# A helical minibinder on the strand and helix face of SUMO

A tyrosine stood out at one end of the binding site on the small ubiquitin-related modifier (SUMO), where an N-terminal loop ran into a strand. Beside it lay a second strand and a helix rich in charged side chains.

Target sequence: MADDQKPDAGDAGSEYIKLKVVGQDSNEIHFRVKMTTQMGKLKKSYSERVGVPVTSLRFLFDGRRINDDETPKQLEMENDDVIEVYQEQTGGN

Starting minibinder, 86 residues: SLEDKEIENELVNLNDFFDVAQEMPLEFYVMIQDVINKLDLKKMTFKQVIEYMRKNYPEKAKYYDEFEKKYLEKRKEKRREEREQQ

Folding the sequences together gives this model.
Amino acid sequence: MADDQKPDAGDAGSEYIKLKVVGQDSNEIHFRVKMTTQMGKLKKSYSERVGVPVTSLRFLFDGRRINDDETPKQLEMENDDVIEVYQEQTGGN
Amino acid sequence: SLEDKEIENELVNLNDFFDVAQEMPLEFYVMIQDVINKLDLKKMTFKQVIEYMRKNYPEKAKYYDEFEKKYLEKRKEKRREEREQQ
Repeated sequence: MADDQKPDAGDAGSEYIKLKVVGQDSNEIHFRVKMTTQMGKLKKSYSERVGVPVTSLRFLFDGRRINDDETPKQLEMENDDVIEVYQEQTGGN
Repeated sequence: SLEDKEIENELVNLNDFFDVAQEMPLEFYVMIQDVINKLDLKKMTFKQVIEYMRKNYPEKAKYYDEFEKKYLEKRKEKRREEREQQ
């Protein structure tokens, strides 16, 4: 806080993007998140919305598993990017 | 207060709205995600949005006073900072 540049009094410094989360039933649920939001929150929010345990799901971006501590900024996500959701496999990749 | 009424009748400040929403419990945050997908928030006042939520999500009623309080406090802080920077 003390070392921040000029705080954005007009809030132009905050950045939100829309991500499209697509399940195997082809339904899309859209989330707006900050570029710095940890993806674990999106995973938990999706799981809450669809009513299944988050541990039963895997979330992929560009075919790669998303970890809870990753952020949209680290994953280089952009507005309207797609996250695919699958059932967690037993004994597989 | 008069400032509360001024802020309620301004167009929603999207960044402050979302920042406050992220501080709320998960089930409220999930509802907010549904609301922002149905409404064009940039064309609505905070009063209009909160009234929509009270009408269409009455089961979340226990959260609206806290959310409104946090949003108004956030806006008052930002407005005070803007005035002090002049």

All structures and binding outcomes here were predicted computationally, and none was measured.

The binder's second helix lay against that tyrosine, target Tyr16. Its third helix spanned the target's strand at His30 to Arg32 and helix at Lys41 to Arg49. Each variant was built on the best design so far, called the reference, and compared with it. Mutations, always in the binder, were carried forward only where stated.

## The tyrosine and its neighbouring strand

Gln22Met/Gln33Phe replaced two glutamines. Binder Gln22 had hydrogen-bonded to target Tyr16, while Gln33 had rested on target Phe31 and bonded to the backbone of Arg32. The predicted verdict was much weaker binding. No reliable binding mode emerged, perhaps because both amides were gone, though neither mutation could be blamed alone.

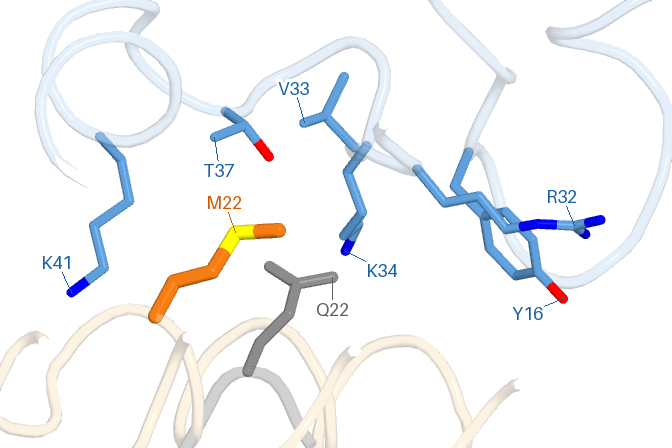
Gln22Met, with the old side chain in gray, the new in orange, and target residues including Tyr16 and Lys41 in blue. In every panel, a dashed line is a polar contact in that particular model; the description keeps to bonds found in a majority of the models.

Ile36Thr altered a third-helix residue that lay against target Arg32. It probably improved binding, by the prediction, and joined the reference. The binder shifted, Thr36 both touched and hydrogen-bonded to the arginine, and binder Asn15 reached target Glu15. A hydroxyl plausibly suited this polar neighbour better than pure hydrocarbon did.

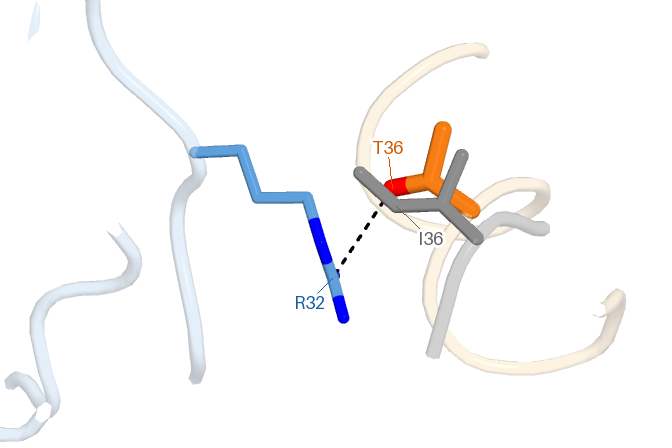
Ile36Thr beside target Arg32.

Gln33Leu/Asn37Asp removed amides that had bonded to the target backbone at Arg32 and His30, respectively. The change seemed to hurt predicted binding badly. The binder found no convincing placement, possibly because neither new side chain could donate a hydrogen bond to the strand.

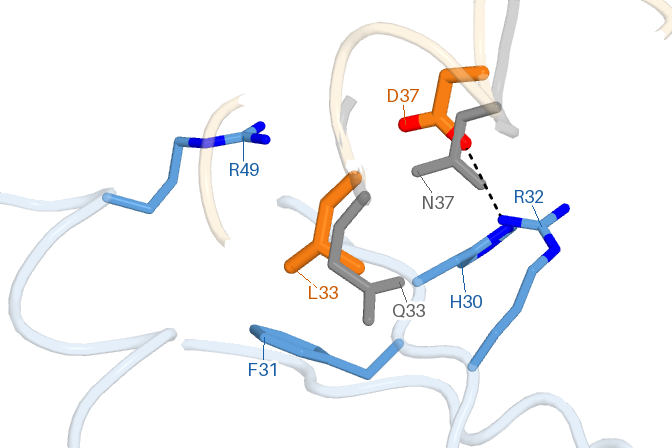
Gln33Leu/Asn37Asp near target His30, Phe31, Arg32 and Arg49.

Phe18Ala/Lys42Phe removed a ring that contacted target Ala12, Tyr16 and Arg32, and replaced a loop lysine that only grazed target Gly10. Computed affinity fell sharply, and the complex became uncertain. Lost aromatic packing was the likelier cause, although the mutations were not separated.

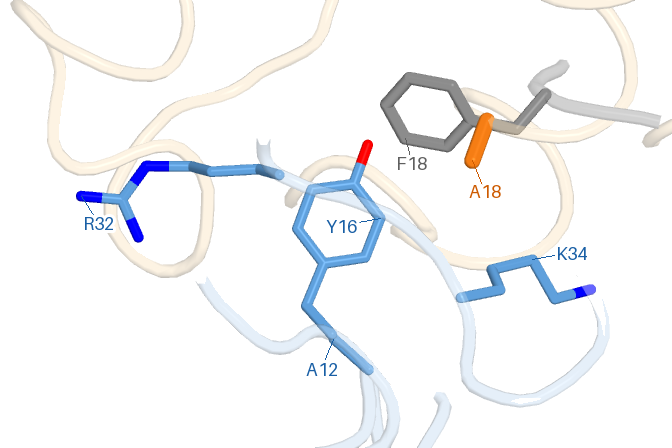
Phe18Ala among target Ala12, Tyr16, Arg32 and Lys34.

## Along the target helix

Leu26Asn changed a residue lying across target Lys44, Ser45 and Glu48. It left the modelled hold far looser, with no dependable arrangement of the two chains. Leucine had probably covered the hydrocarbon stems of these polar residues, a task ill suited to a small amide.

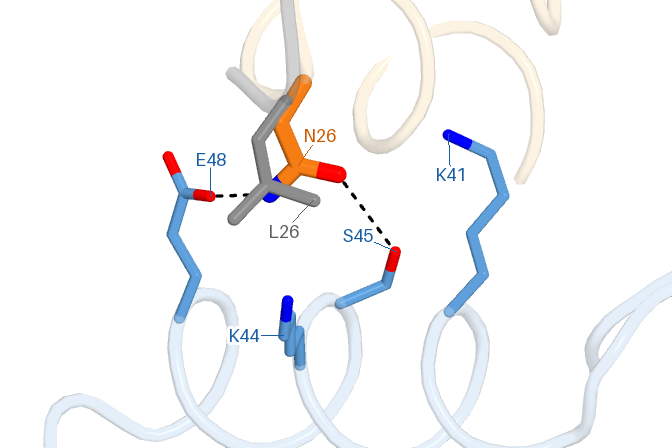
Leu26Asn facing target Lys41, Lys44, Ser45 and Glu48.

Gln22Val replaced a side chain that, in this reference, hydrogen-bonded to target Tyr16 and Thr37. The variant's predicted affinity was lower. Valine touched target Lys41 and kept its own backbone bond to that residue, but both side-chain bonds disappeared, which likely explained the loss.

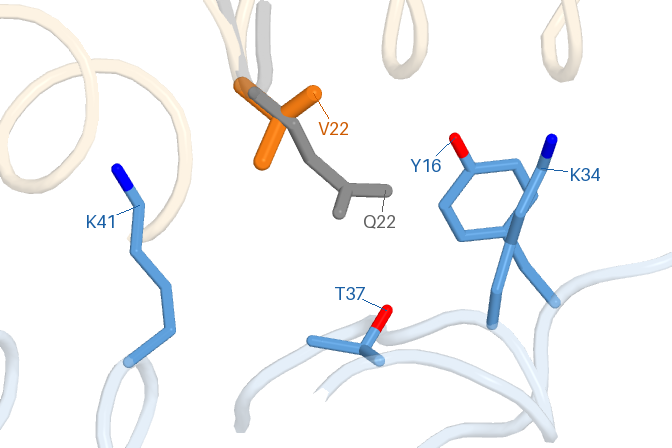
Gln22Val near target Tyr16, Thr37 and Lys41.

Leu26Gln put a longer amide where leucine had met target Lys44, Ser45 and Glu48. The computed verdict was far poorer binding, without a trustworthy pose. Taken with asparagine, this suggested that polarity mattered more than length.

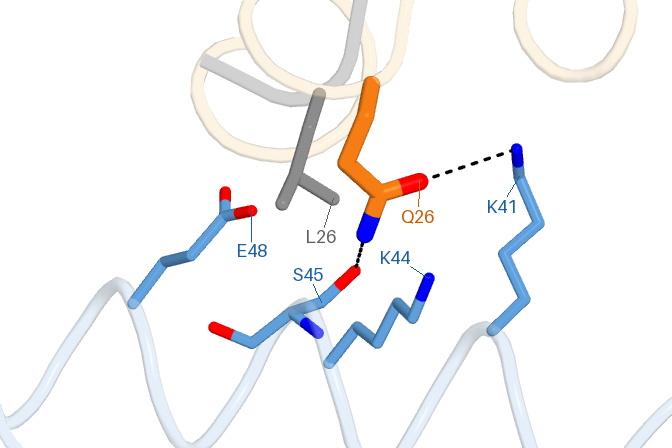
Leu26Gln facing target Lys44, Ser45 and Glu48.

## Between strand and helix

Gln33Ile/Ala61Ser changed the glutamine at target Phe31 and Arg32, along with a fifth-helix alanine that had no lasting target contact. The pair probably improved binding in the model, and both entered the reference. Ile33 stayed against Phe31 but gave up the bond to the Arg32 backbone, while Ser61 formed no lasting contact either. A better nonpolar fit to the ring was plausible, but its contribution was not isolated.

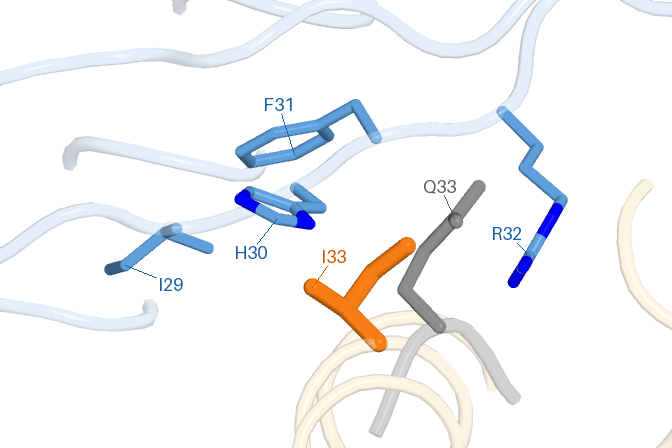
Gln33Ile beside target Ile29, His30, Phe31 and Arg32.

Ile33Phe enlarged the side chain resting on target Phe31. The change seemed to do great harm to predicted binding. No clear docking remained, suggesting that a rigid ring was too bulky here.

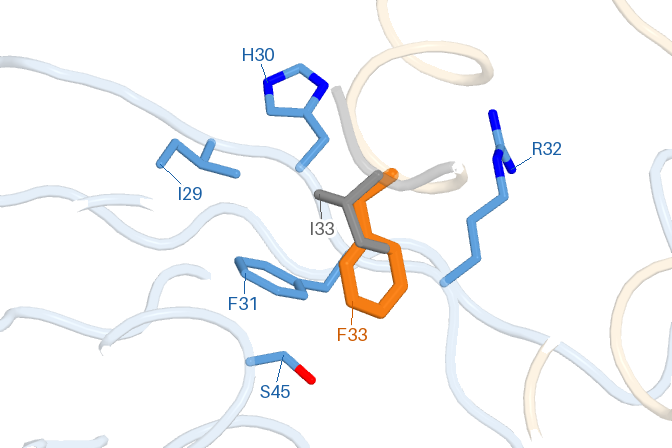
Ile33Phe near target Phe31, Arg32 and Ser45.

Tyr29Glu/Ile33Phe combined that substitution with the replacement of a tyrosine lying on target Lys41 and Ser45. Modelled affinity worsened greatly. In a shifted pose, binder Glu29 formed a salt bridge with target Lys41, and Phe33 touched target Phe31 and Arg32. Binder Thr36 and Asn37 also engaged that arginine, but Leu26 left target Lys44. The new contacts apparently could not replace the earlier packing.

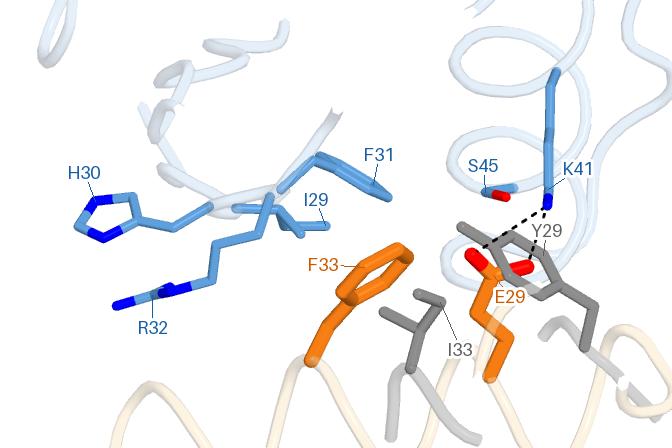
Tyr29Glu/Ile33Phe with target Phe31, Arg32, Lys41 and Ser45.

Asn37Tyr replaced an amide that touched target His30 and bonded to its backbone. It left the predicted grip much looser, and the binder's position unresolved. Tyrosine was probably too long to reproduce this close polar contact.

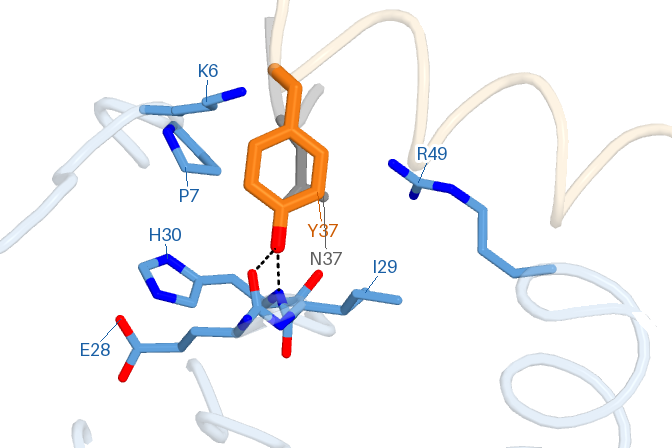
Asn37Tyr near target Glu28, Ile29 and His30.

Gln22Tyr/Leu26Asp altered the glutamine bonded to target Tyr16 and the leucine on target Lys44 and Ser45. Expected affinity was far below that of the reference. Binder Tyr22 touched target Lys41 and bonded to the Arg32 backbone, while Asp26 formed salt bridges with target Lys41 and Lys44. These gains presumably did not repay the lost tyrosine bond and leucine packing.

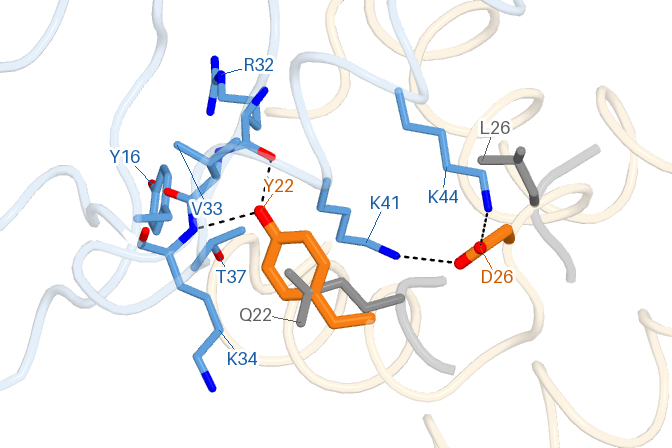
Gln22Tyr/Leu26Asp among target Tyr16, Arg32, Lys41 and Lys44.

Val30His changed a small residue nestled against target Ser45, Glu48 and Arg49. The modelled verdict was a steep loss of binding. No credible complex formed, perhaps because the larger, more polar ring could not sit so close to the helix.

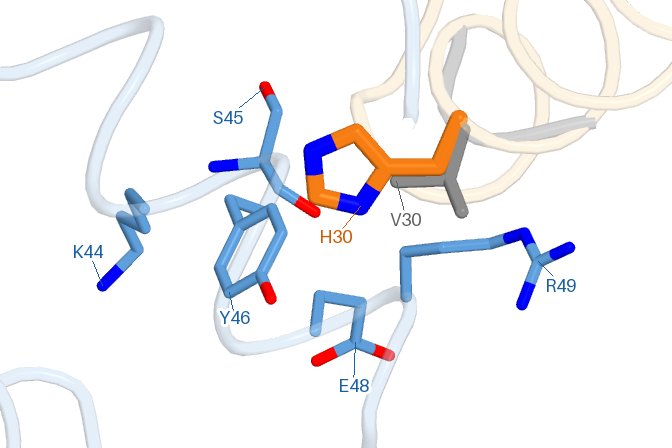
Val30His, laid onto the earlier design's pose, near target Ser45, Glu48 and Arg49.

## The N-terminal loop and nearby lysines

Asp19Glu/Leu26Gln lengthened an aspartate that bonded to target Tyr16 and paired with Lys34, and replaced the leucine on target Lys44 and Ser45. By the prediction, it probably impaired binding severely, leaving no settled pose. Leu26Gln alone had been very costly in an earlier reference, so little could be inferred about the glutamate.

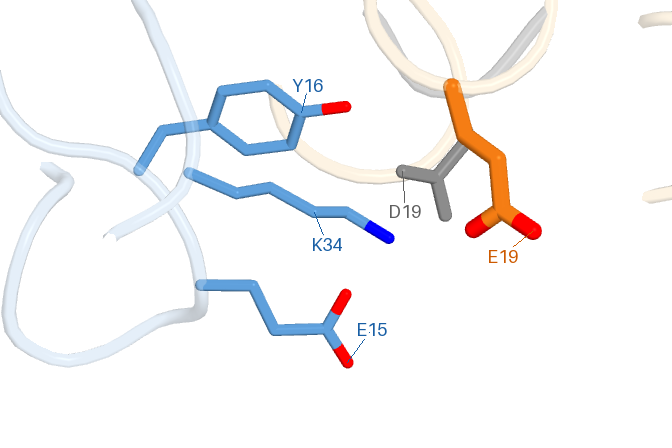
Asp19Glu, laid onto the earlier design's pose, beside target Glu15, Tyr16 and Lys34.

Asn15Glu put a charge on a residue touching target Ser14. The change seemed to hurt computed binding. The new glutamate contacted target Tyr16 but lay near the target's own Glu15, making repulsion a likely cause.

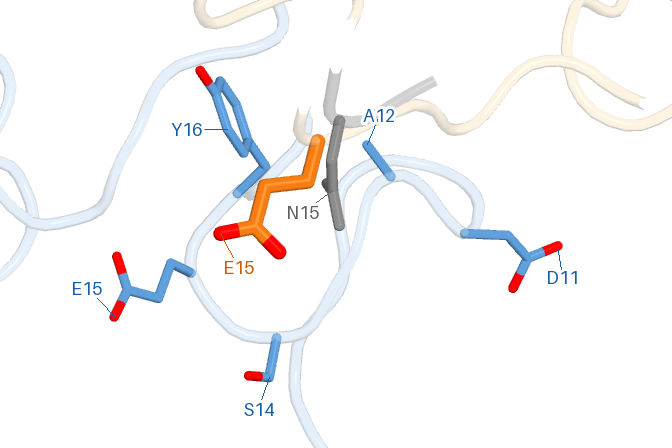
Asn15Glu near target Ser14, Glu15 and Tyr16.

Gln22Asp replaced the glutamine that bonded to target Tyr16 and, through its backbone, to target Lys41. Predicted affinity improved, and the mutation was carried forward. Aspartate kept both bonds and added a salt bridge to the lysine, although binder Leu26 lost touch with target Lys44. Unlike valine, it apparently satisfied the tyrosine and the positive charge together.

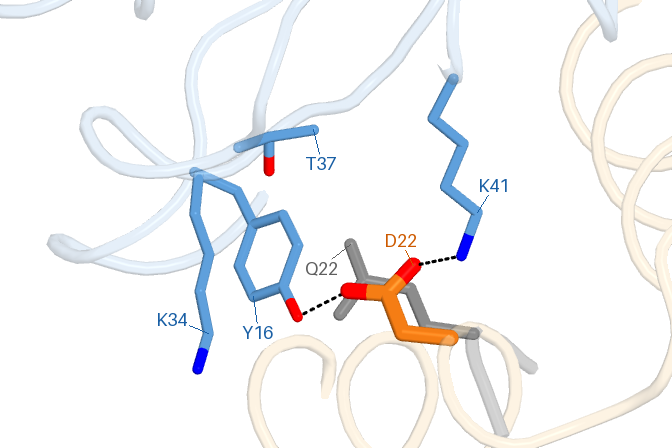
Gln22Asp with target Tyr16, Lys34, Thr37 and Lys41.

Asp19Phe removed a carboxylate that engaged target Tyr16 and Lys34 but sat near the like charge of target Glu15. It left the computed hold far looser. Phe19 retained only its backbone bond to the tyrosine, and binder Phe18 lost a similar bond, though Tyr29 gained one to the backbone of target Arg32. The aspartate's polar contacts appeared to outweigh any repulsion.

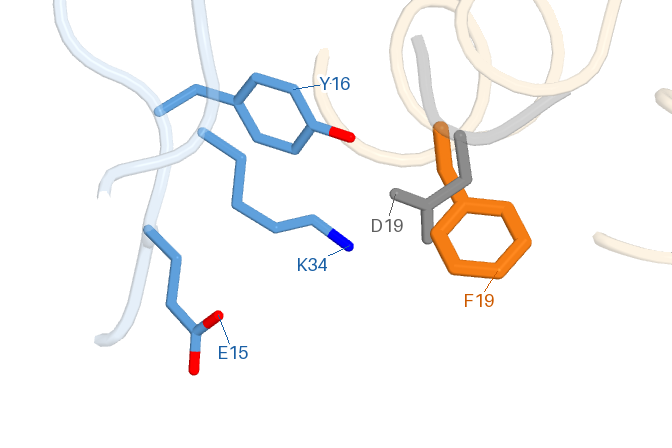
Asp19Phe beside target Glu15, Tyr16 and Lys34.

## The centre and rim of the site

Tyr29Glu/Ile33Gln made two packing residues more polar, one on target Lys41 and Ser45, the other on target Phe31. The variant's modelled affinity was much lower. Glu29 hydrogen-bonded to the serine, and Gln33 touched the ring and bonded to the backbone of target Arg32, but binder Asp22 lost its backbone bond to the lysine. The added hydrogen bonds seemed a poor exchange for nonpolar surface.

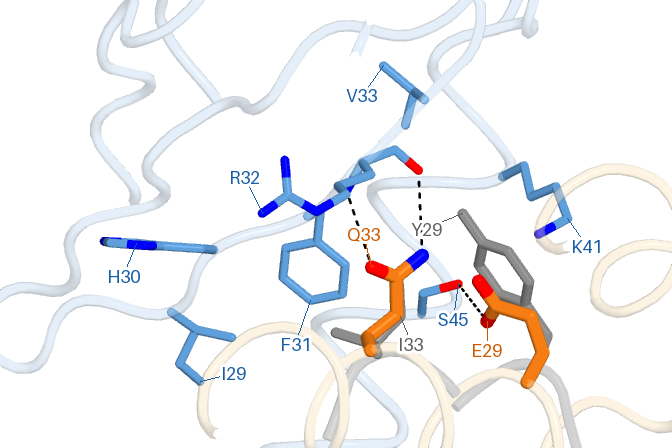
Tyr29Glu/Ile33Gln near target Phe31, Arg32, Lys41 and Ser45.

Leu14Lys changed a residue touching target Ala12. The predicted verdict was essentially steady binding, and the reference was retained. The lysine found no regular partner, and binder Leu26 lost contact with target Ser45. The leucine's contact with the loop probably contributed little.

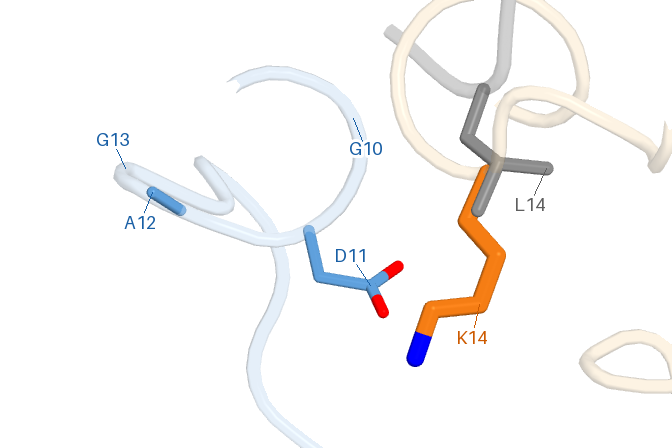
Leu14Lys beside target Gly10, Asp11, Ala12 and Gly13.

## The interface as a whole

The best design carried Gln22Asp/Gln33Ile/Ile36Thr/Ala61Ser. It was predicted to bind far better than the start, with a confidently modelled interface.

Final sequence: SLEDKEIENELVNLNDFFDVADEMPLEFYVMIIDVTNKLDLKKMTFKQVIEYMRKNYPEKSKYYDEFEKKYLEKRKEKRREEREQQ

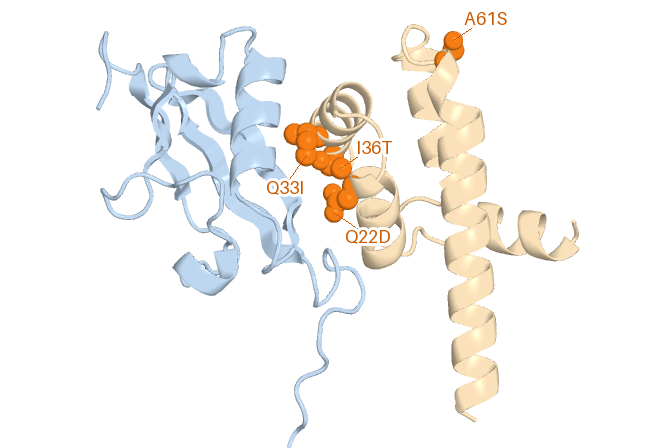
The final complex, with the target in pale blue, the binder in pale orange, and side chains differing from the start as orange spheres.

On the binder's second helix, the predictions favored a ring at position 18 against target Tyr16 and Arg32. They also favored aspartates at 19 and 22, which bonded to that tyrosine and paired with target Lys34 and Lys41, respectively. Position 14 tolerated lysine.

On the third helix, they favored Leu26, Tyr29 and a compact Val30 against the target helix, isoleucine at 33 on target Phe31, and a short amide at 37 for the backbone of target His30. Binder Asp34 paired with target Arg49 but was never varied. Threonine was preferred to isoleucine at 36, although its contact with target Arg32 did not persist in the final model.

The predictions disfavored rings at binder positions 19, 30, 33 and 37, polar side chains at 26, valine at 22, and an acid at 15. Glutamate at 29 also fared poorly, though it appeared only in pairs. A new salt bridge accompanied a predicted gain when the residue's existing hydrogen bonds were preserved, but not when it replaced nonpolar packing.